# Reading a binder interface on a Chloroflexota PqqD family protein, one substitution at a time

The most distinctive residue at this site is an arginine. It sits on a strand of the target, a PqqD family protein from Chloroflexota, with greasy side chains close by and a second arginine in a neighbouring loop. A binder here has to satisfy positive charge and cover hydrophobic surface at the same time. The binder is a small helical protein of 86 residues.

Everything below, structures and binding effects alike, is computed; nothing has been measured.

Target sequence: MTQSGSTHLSGIPVRVRDTVVARPLREEMVLLDLDSGIYYSLNSLGALIWSHLVRGATPAAIIAAITAEYDVQPEAAAADLQAFVAELRARNLVTESS

Starting binder sequence: SASSEAARGRRREYYGLASQAAEEGDWEEAERLIEEIEEAGEDSEGLELLKDFVRIFKHLQKRGNAIPEELLRHFKRLLAELEAAA

In silico complex, binder last:
């Protein structure tokens, strides 16, 4: 049985919306909400984070993935994660459903 | 080769027609033309995204909703980029 999950950020569950598709486009990834028409382009860091958010990975796992791929400290990776999620939230590409 | 050049010319013509259909708001025709490009052997990440755009536009049009200008600009930009690369 496959279960969808949420990533808990600052104690608030964050879940990607079911209507959002991610499409590769050259070296980027495009997020498109098929219901609302919202469009957002991701760089490689954003694409990495997004792939883990879709799976409901914990923030610790996502931070570890960032530091494994990039030469950054965990604190910087955590800041990058929080900034990215804030951007997705502002664009209504994620939900806070529990 | 002449055959390869003719095929490229045909694909570019289809992109032009798709752009014209989009300008007229004929999303059924735009979808058909984009599918013709795909069947002609073009396999690109952008083509999949074009199909997603048209699905949204058809949905909005059927509901009587306006197509967001920003989304339409992204569609037209992508279409032009793919035409130039064809």
């Amino acid at each position: 049985m496959t279960q969808s999950g949420s990533t808990h950020l600052s104690g608030i569950p964050v879940r990607v919306r079911d209507t959002v598709v991610a499409r590769p486009l050259r070296e980027e990834m495009v997020l498109l909400d098929l219901d609302s028409g919202i469009y957002y382009s991701l760089n490689s860091l954003g694409a990495l984070i997004w792939s883990h958010l879709v799976r409901g990975a914990t923030p610790a796992a996502i931070i570890a993935a960032i530091t494994a791929e990039y030469d950054v400290q965990p604190e910087a990776a955590a800041a990058d994660l929080q900034a990215f999620v804030a951007e997705l939230r502002a664009r209504n590409l994620v939900t806070e459903s529990s | 080769s002449a055959s390869s050049e003719a095929a490229r010319g045909r694909r570019r013509e289809y992109y032009g027609l798709a752009s014209q259909a989009a300008e007229e708001g004929d999303w059924e025709e735009a979808e058909r033309l984009i599918e013709e490009i795909e069947e002609a052997g073009e396999d690109s990440e952008g083509l999949e995204l074009l199909k997603d755009f048209v699905r949204i536009f058809k949905h909005l049009q059927k509901r009587g909703n306006a197509i967001p200008e920003e989304l339409l600009r992204h569609f037209k930009r992508l279409l032009a980029e793919l035409e130039a690369a064809a």

The arginine is the target's Arg23. In the starting model, binder helix 3 does most of the work. Its Asp52 forms a salt bridge with Arg23, and Leu49 lies against Arg23 and Val30. Glu45 covers the target's Pro24 and Leu25 and hydrogen-bonds to the backbone of Arg26. Ile56 meets Leu32 and Leu34, while Phe53 meets Tyr39. Binder Arg55 is the awkward one, a like charge close to Arg23. From helix 4, Leu71 touches the target's Gly37 and Tyr39, His74 touches Tyr39, and Glu81 pairs with Arg26.

Each round tests a substitution on the incumbent, the best design so far.

## Round 1: Leu49Phe

Should Leu49Phe be adopted, the target is predicted to be held more weakly, so the incumbent stays. Leu49, on binder helix 3, rests on the target's Arg23 and Val30. The model gives no trustworthy placement for the Phe version, so its new contacts are unknown. My inference is that the larger aromatic ring is a poor replacement for leucine in this spot.

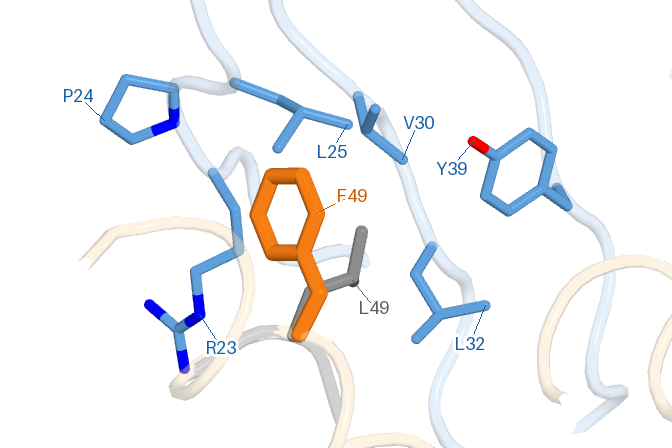
Leu49Phe laid onto the earlier design's pose, with the old side chain gray, the new one orange and target residues including Arg23, Pro24, Leu25 and Val30 in blue. Dashes in these pictures mark polar contacts in a single prediction; the text goes by what most predictions agree on, which may be fewer bonds.

## Round 2: Leu71Met

Predicted binding change for Leu71Met: a decrease. The incumbent is kept. Leu71 is on binder helix 4, against the target's Gly37 and Tyr39. Methionine is also hydrophobic, so loss of greasiness is an unlikely culprit. Its flexibility may cost something, but with no reliable pose for the variant that is only a guess.

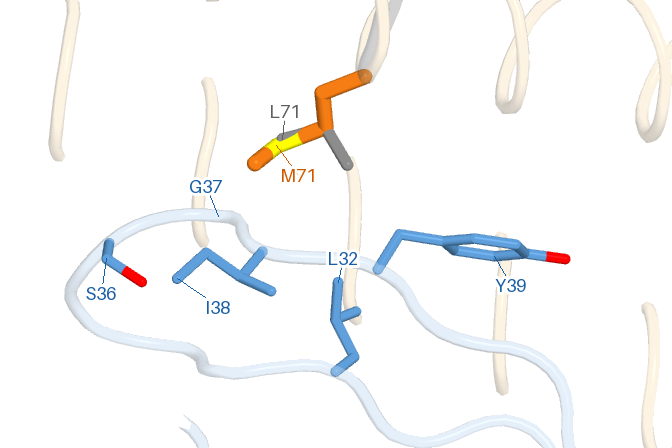
Leu71Met laid onto the earlier design's pose, near the target's Gly37, Ile38 and Tyr39.

## Round 3: Arg63His

I'd call Arg63His neutral for binding the target, as predicted, and it isn't carried forward. Arg63, near the end of binder helix 3, makes only marginal contact with the target's Asp35. The histidine can't be placed with confidence. Presumably there is little to lose when the original contact is this slight.

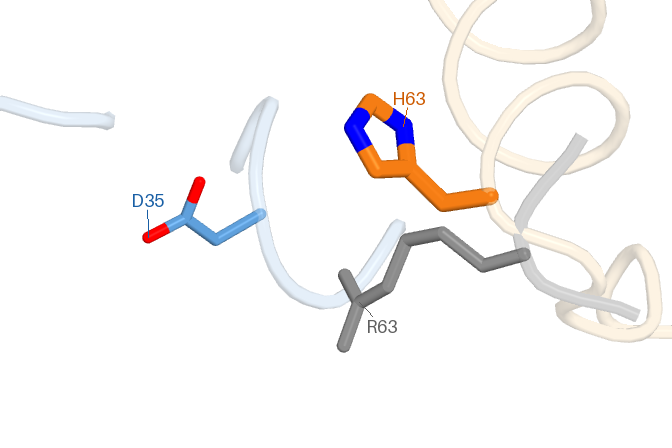
Arg63His, with the target's Asp35.

## Round 4: Glu45Trp

Looked at Glu45Trp today. Predicted call: it reduces binding, and the incumbent stands. Glu45, on binder helix 3, does two jobs: it covers the target's Pro24 and Leu25, and its side chain hydrogen-bonds to the backbone of Arg26. Where the tryptophan settles is unclear. It does remove a negative charge from beside two target arginines, which probably hurts.

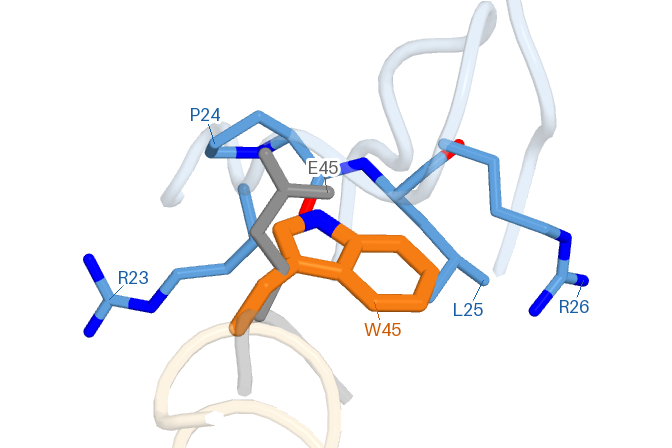
Glu45Trp laid onto the earlier design's pose, with the target's Arg23, Pro24, Leu25 and Arg26.

## Round 5: Asp52Ser

Note on Asp52Ser: predicted binding goes down, and the design reverts to aspartate. Asp52 faces the target's Arg23 from binder helix 3, both touching it and forming a salt bridge. Serine is polar but uncharged, so it can't keep that salt bridge, and this is the likely reason for the drop. The model isn't sure what the serine does instead.

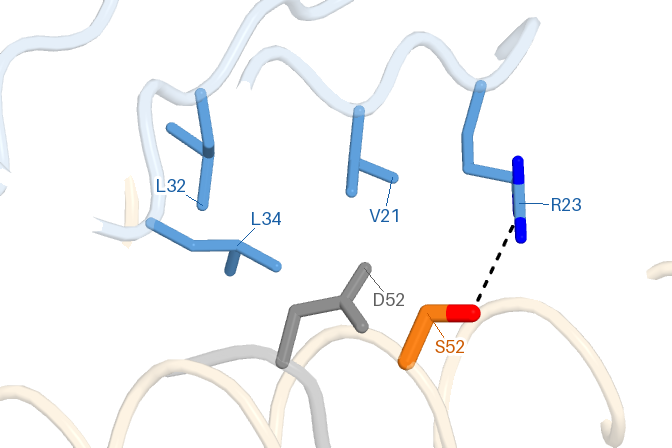
Asp52Ser, with the target's Val21, Arg23, Leu32 and Leu34.

## Round 6: Glu81Ala

Should Glu81Ala be adopted, the target is expected to be held more weakly. The incumbent keeps its glutamate. On binder helix 4, Glu81 forms a salt bridge with the target's Arg26. Alanine has no charge to offer, so that pairing must go, though the variant's own pose is uncertain. Whether the lost charge is the whole story is open.

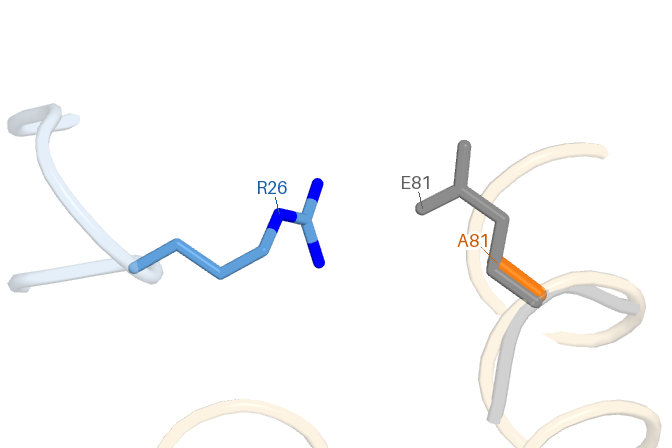
Glu81Ala laid onto the earlier design's pose, with the target's Arg26.

## Round 7: Glu81Leu

Predicted binding change for Glu81Leu: none. The incumbent, still the starting design, carries on. This is the same binder position and the same salt bridge to the target's Arg26, and leucine can't make it any more than alanine can. So losing the charge doesn't by itself explain the two results. Leucine's greater hydrophobic bulk may compensate, but the model offers no dependable contact to prove it.

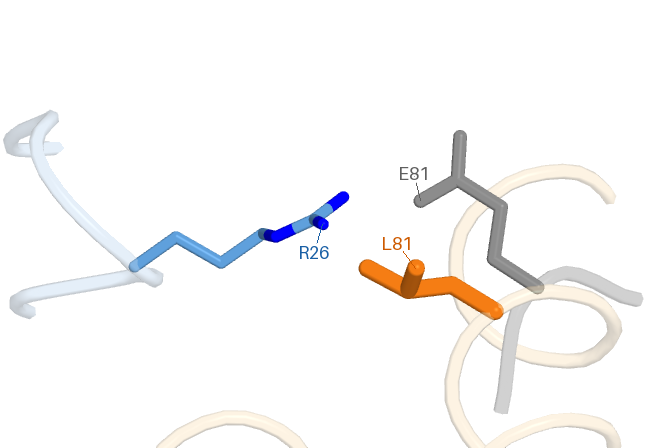
Glu81Leu, with the target's Arg26.

## Round 8: Leu49Ala

I'd call Leu49Ala a predicted loser for binding the target, and it is dropped. Binder Leu49 sits on the target's Arg23 and Val30, as in the phenylalanine round. Alanine is much smaller and probably leaves part of that surface uncovered, although its pose is not dependable. Both a bigger and a smaller side chain are now predicted to be worse than leucine.

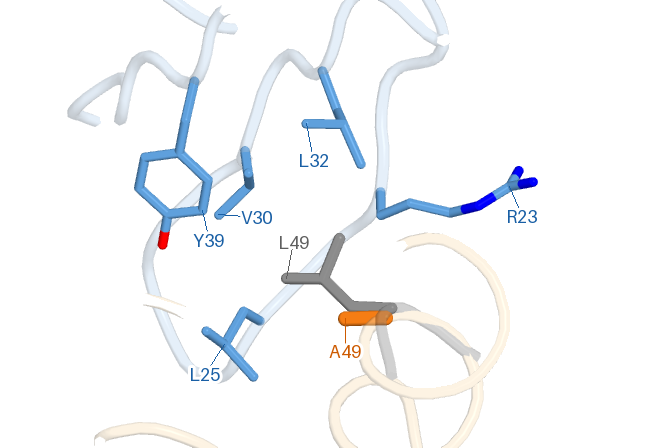
Leu49Ala laid onto the earlier design's pose, with target residues including Arg23, Leu25, Val30 and Tyr39.

## Round 9: Leu78Lys

Looked at Leu78Lys today. Predicted call: it reduces binding, so leucine stays. Leu78, on binder helix 4, has no lasting contact with the target in the incumbent, and the lysine has no firm pose. The contacts therefore don't account for the drop. Putting a positive charge on a side that faces target arginines is a plausible problem, no more than that.

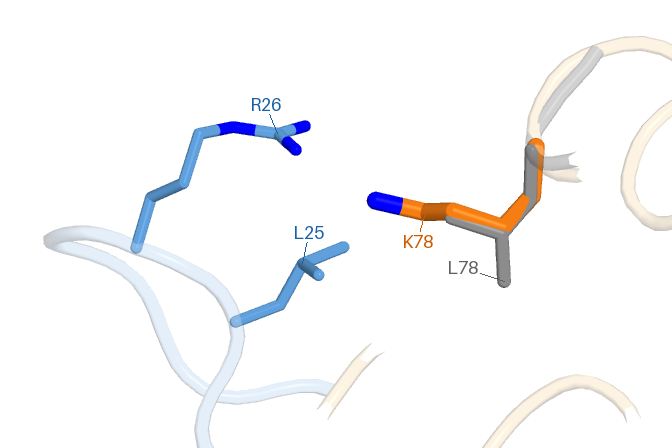
Leu78Lys laid onto the earlier design's pose, with the target's Leu25 and Arg26.

## Round 10: Glu5Pro

Note on Glu5Pro: predicted binding goes up, and this becomes the new incumbent. Position 5 is on binder helix 1 and has no steady target contact before or after. The one listed change is elsewhere: binder Arg55 is no longer modelled close to the target's Arg23, easing a like-charge clash. How a distant proline would bring that about isn't something the contacts show.

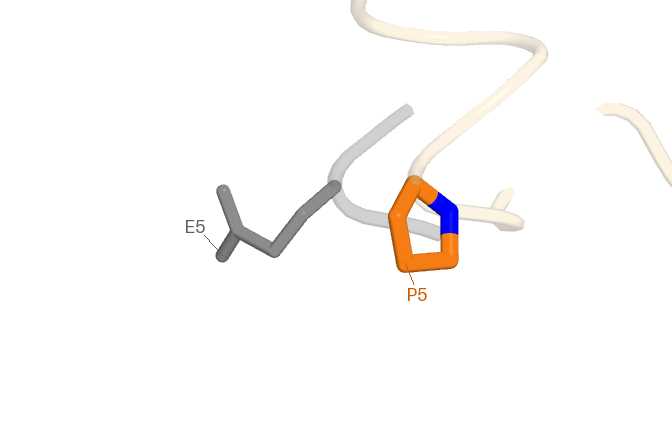
Glu5Pro, with the old binder laid onto the new pose and no target residue close enough to be drawn.

## Round 11: Leu49Met

Should Leu49Met be adopted on top of Glu5Pro, the target is predicted to be held more weakly. The incumbent is unchanged. In this background, binder Leu49 rests on the target's Arg23. Methionine stays hydrophobic and is close to leucine in size, yet still loses, so the position seems to care about shape as well as greasiness. Its pose is too uncertain to say more.

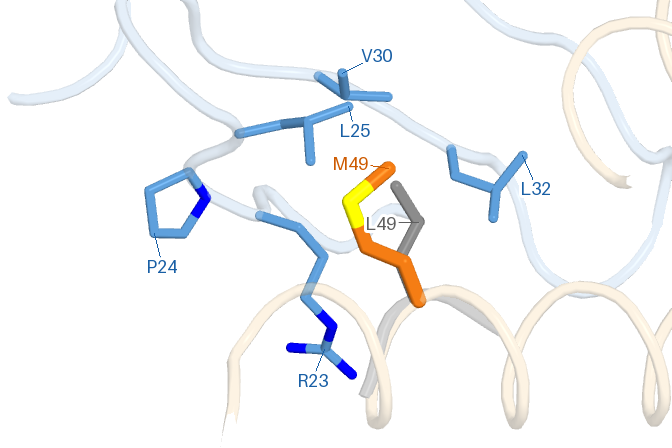
Leu49Met laid onto the earlier design's pose, with target residues including Arg23, Pro24, Leu25 and Val30.

## Round 12: Glu45Arg

Predicted binding change for Glu45Arg: a large decrease. The incumbent keeps its glutamate. Binder Glu45 now lies against the target's Pro24. Arginine reverses the charge in a neighbourhood that already holds the target's Arg23 and Arg26, so repulsion is the likely cause. No confident placement exists for the new side chain.

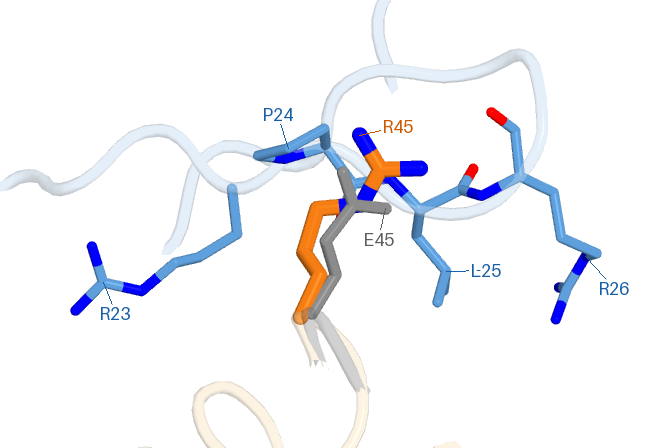
Glu45Arg laid onto the earlier design's pose, with the target's Arg23, Pro24, Leu25 and Arg26.

## Round 13: Asp52Glu

I'd call Asp52Glu a clear predicted loser for binding the target; the drop is large, and aspartate stays. Binder Asp52 forms its salt bridge with the target's Arg23 and also touches Leu34. Glutamate keeps the negative charge, so charge alone is not enough here. The extra length probably doesn't suit the site, though the model can't settle on a pose.

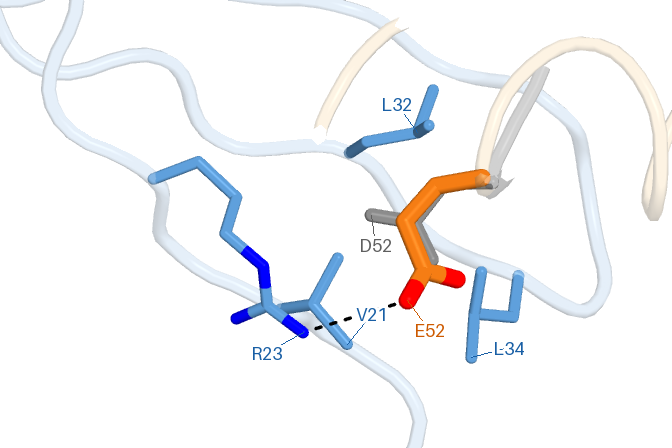
Asp52Glu, with the target's Val21, Arg23, Leu32 and Leu34.

## Round 14: Leu60Phe

Looked at Leu60Phe today. Predicted call: it enhances binding, by a large margin, and it joins Glu5Pro in the incumbent. Leu60, on binder helix 3, has no steady contact with the target. Phe60 does, resting on Ser36 in a target loop. The larger aromatic side chain likely reaches surface that leucine leaves bare.

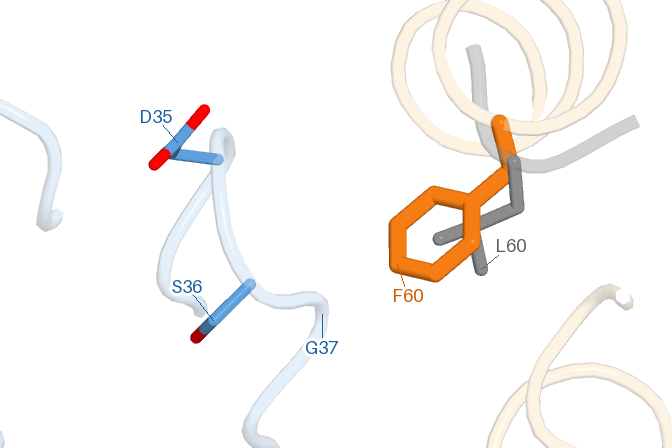
Leu60Phe, with the target's Asp35, Ser36 and Gly37.

## Round 15: Leu71Ser

Note on Leu71Ser: predicted binding goes down, and leucine is retained. Binder Leu71 touches the target's Gly37 and Tyr39; Ser71 instead hydrogen-bonds to the backbone of Gly37. Binder Glu45, Phe60 and Pro68 pick up contacts, while Asp52 loses Leu34 and Ile56 loses Gly37. The likely lesson is that one hydrogen bond doesn't repay the lost hydrophobic cover.

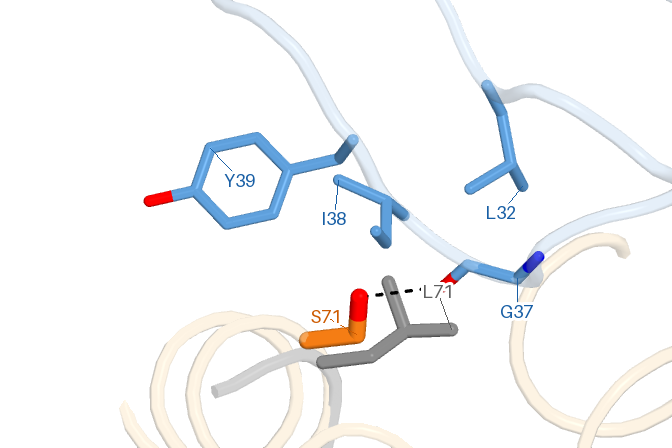
Leu71Ser, with the target's Leu32, Gly37, Ile38 and Tyr39.

## Round 16: Ile56Val

Should Ile56Val be adopted, the target is predicted to be held more tightly, and it becomes the incumbent. Binder Ile56 touches the target's Leu32, Leu34 and Gly37; Val56 keeps the two leucines and gives up the glycine. Meanwhile binder Leu78 now reaches the target's Leu25. The slightly smaller side chain may let the helices settle better, but that is an inference.

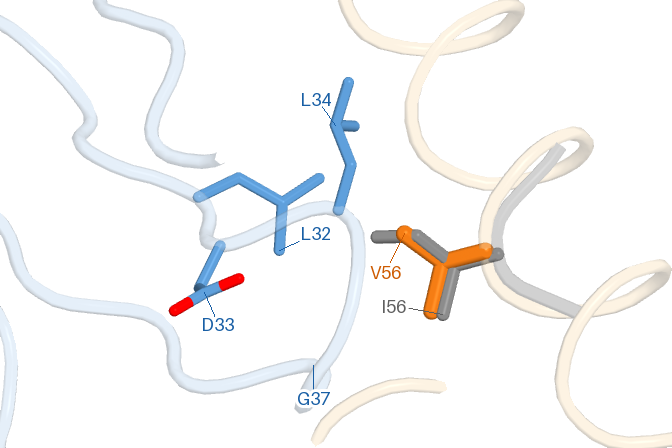
Ile56Val, with the target's Leu32, Asp33, Leu34 and Gly37.

## The overall best design

The best design carries Glu5Pro, Leu60Phe and Ile56Val together, and is predicted to bind far better than the start.

Final binder sequence: SASSPAARGRRREYYGLASQAAEEGDWEEAERLIEEIEEAGEDSEGLELLKDFVRVFKHFQKRGNAIPEELLRHFKRLLAELEAAA

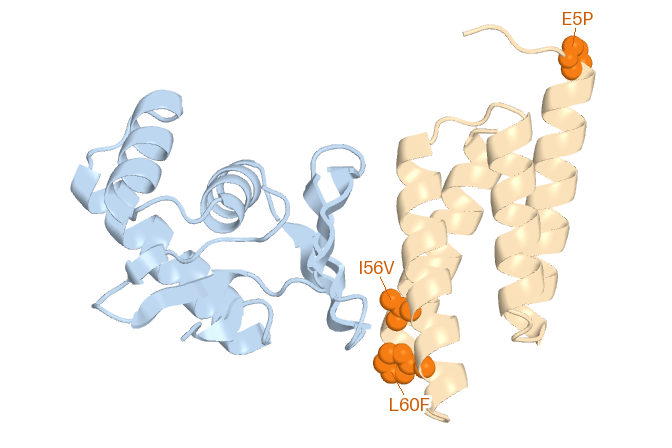
The whole final complex, with the target pale blue, the binder pale orange and the side chains that differ from the start shown as orange spheres.

## What this target wants from a binder

The predictions favor a negative charge of the right length opposite the target's Arg23. Asp52 fills that role; serine loses the charge, and glutamate keeps it but fares badly. Glu45 is also worth keeping, since tryptophan and especially arginine look worse beside Arg23 and Arg26. Avoid adding positive charge along this edge, as Leu78Lys also suggests.

Between the charges, the site favors well-fitted hydrophobic side chains. Position 49 wants leucine, with phenylalanine, alanine and methionine all predicted to be worse. Position 71 wants leucine too, over methionine or serine. Position 56 favors valine over isoleucine against Leu32 and Leu34, and position 60 strongly favors phenylalanine next to Ser36.

Some positions teach less. Glu81 pairs with Arg26, yet leucine does equally well there while alanine doesn't, so the salt bridge looks replaceable. Arg63 tolerates histidine in the starting design, but the final model pairs Arg63 with Asp35, and histidine isn't retested there. Glu5Pro helps for reasons the contacts leave open. Phe53, His59 and His74 also touch the target in the final model, but no substitution tests them.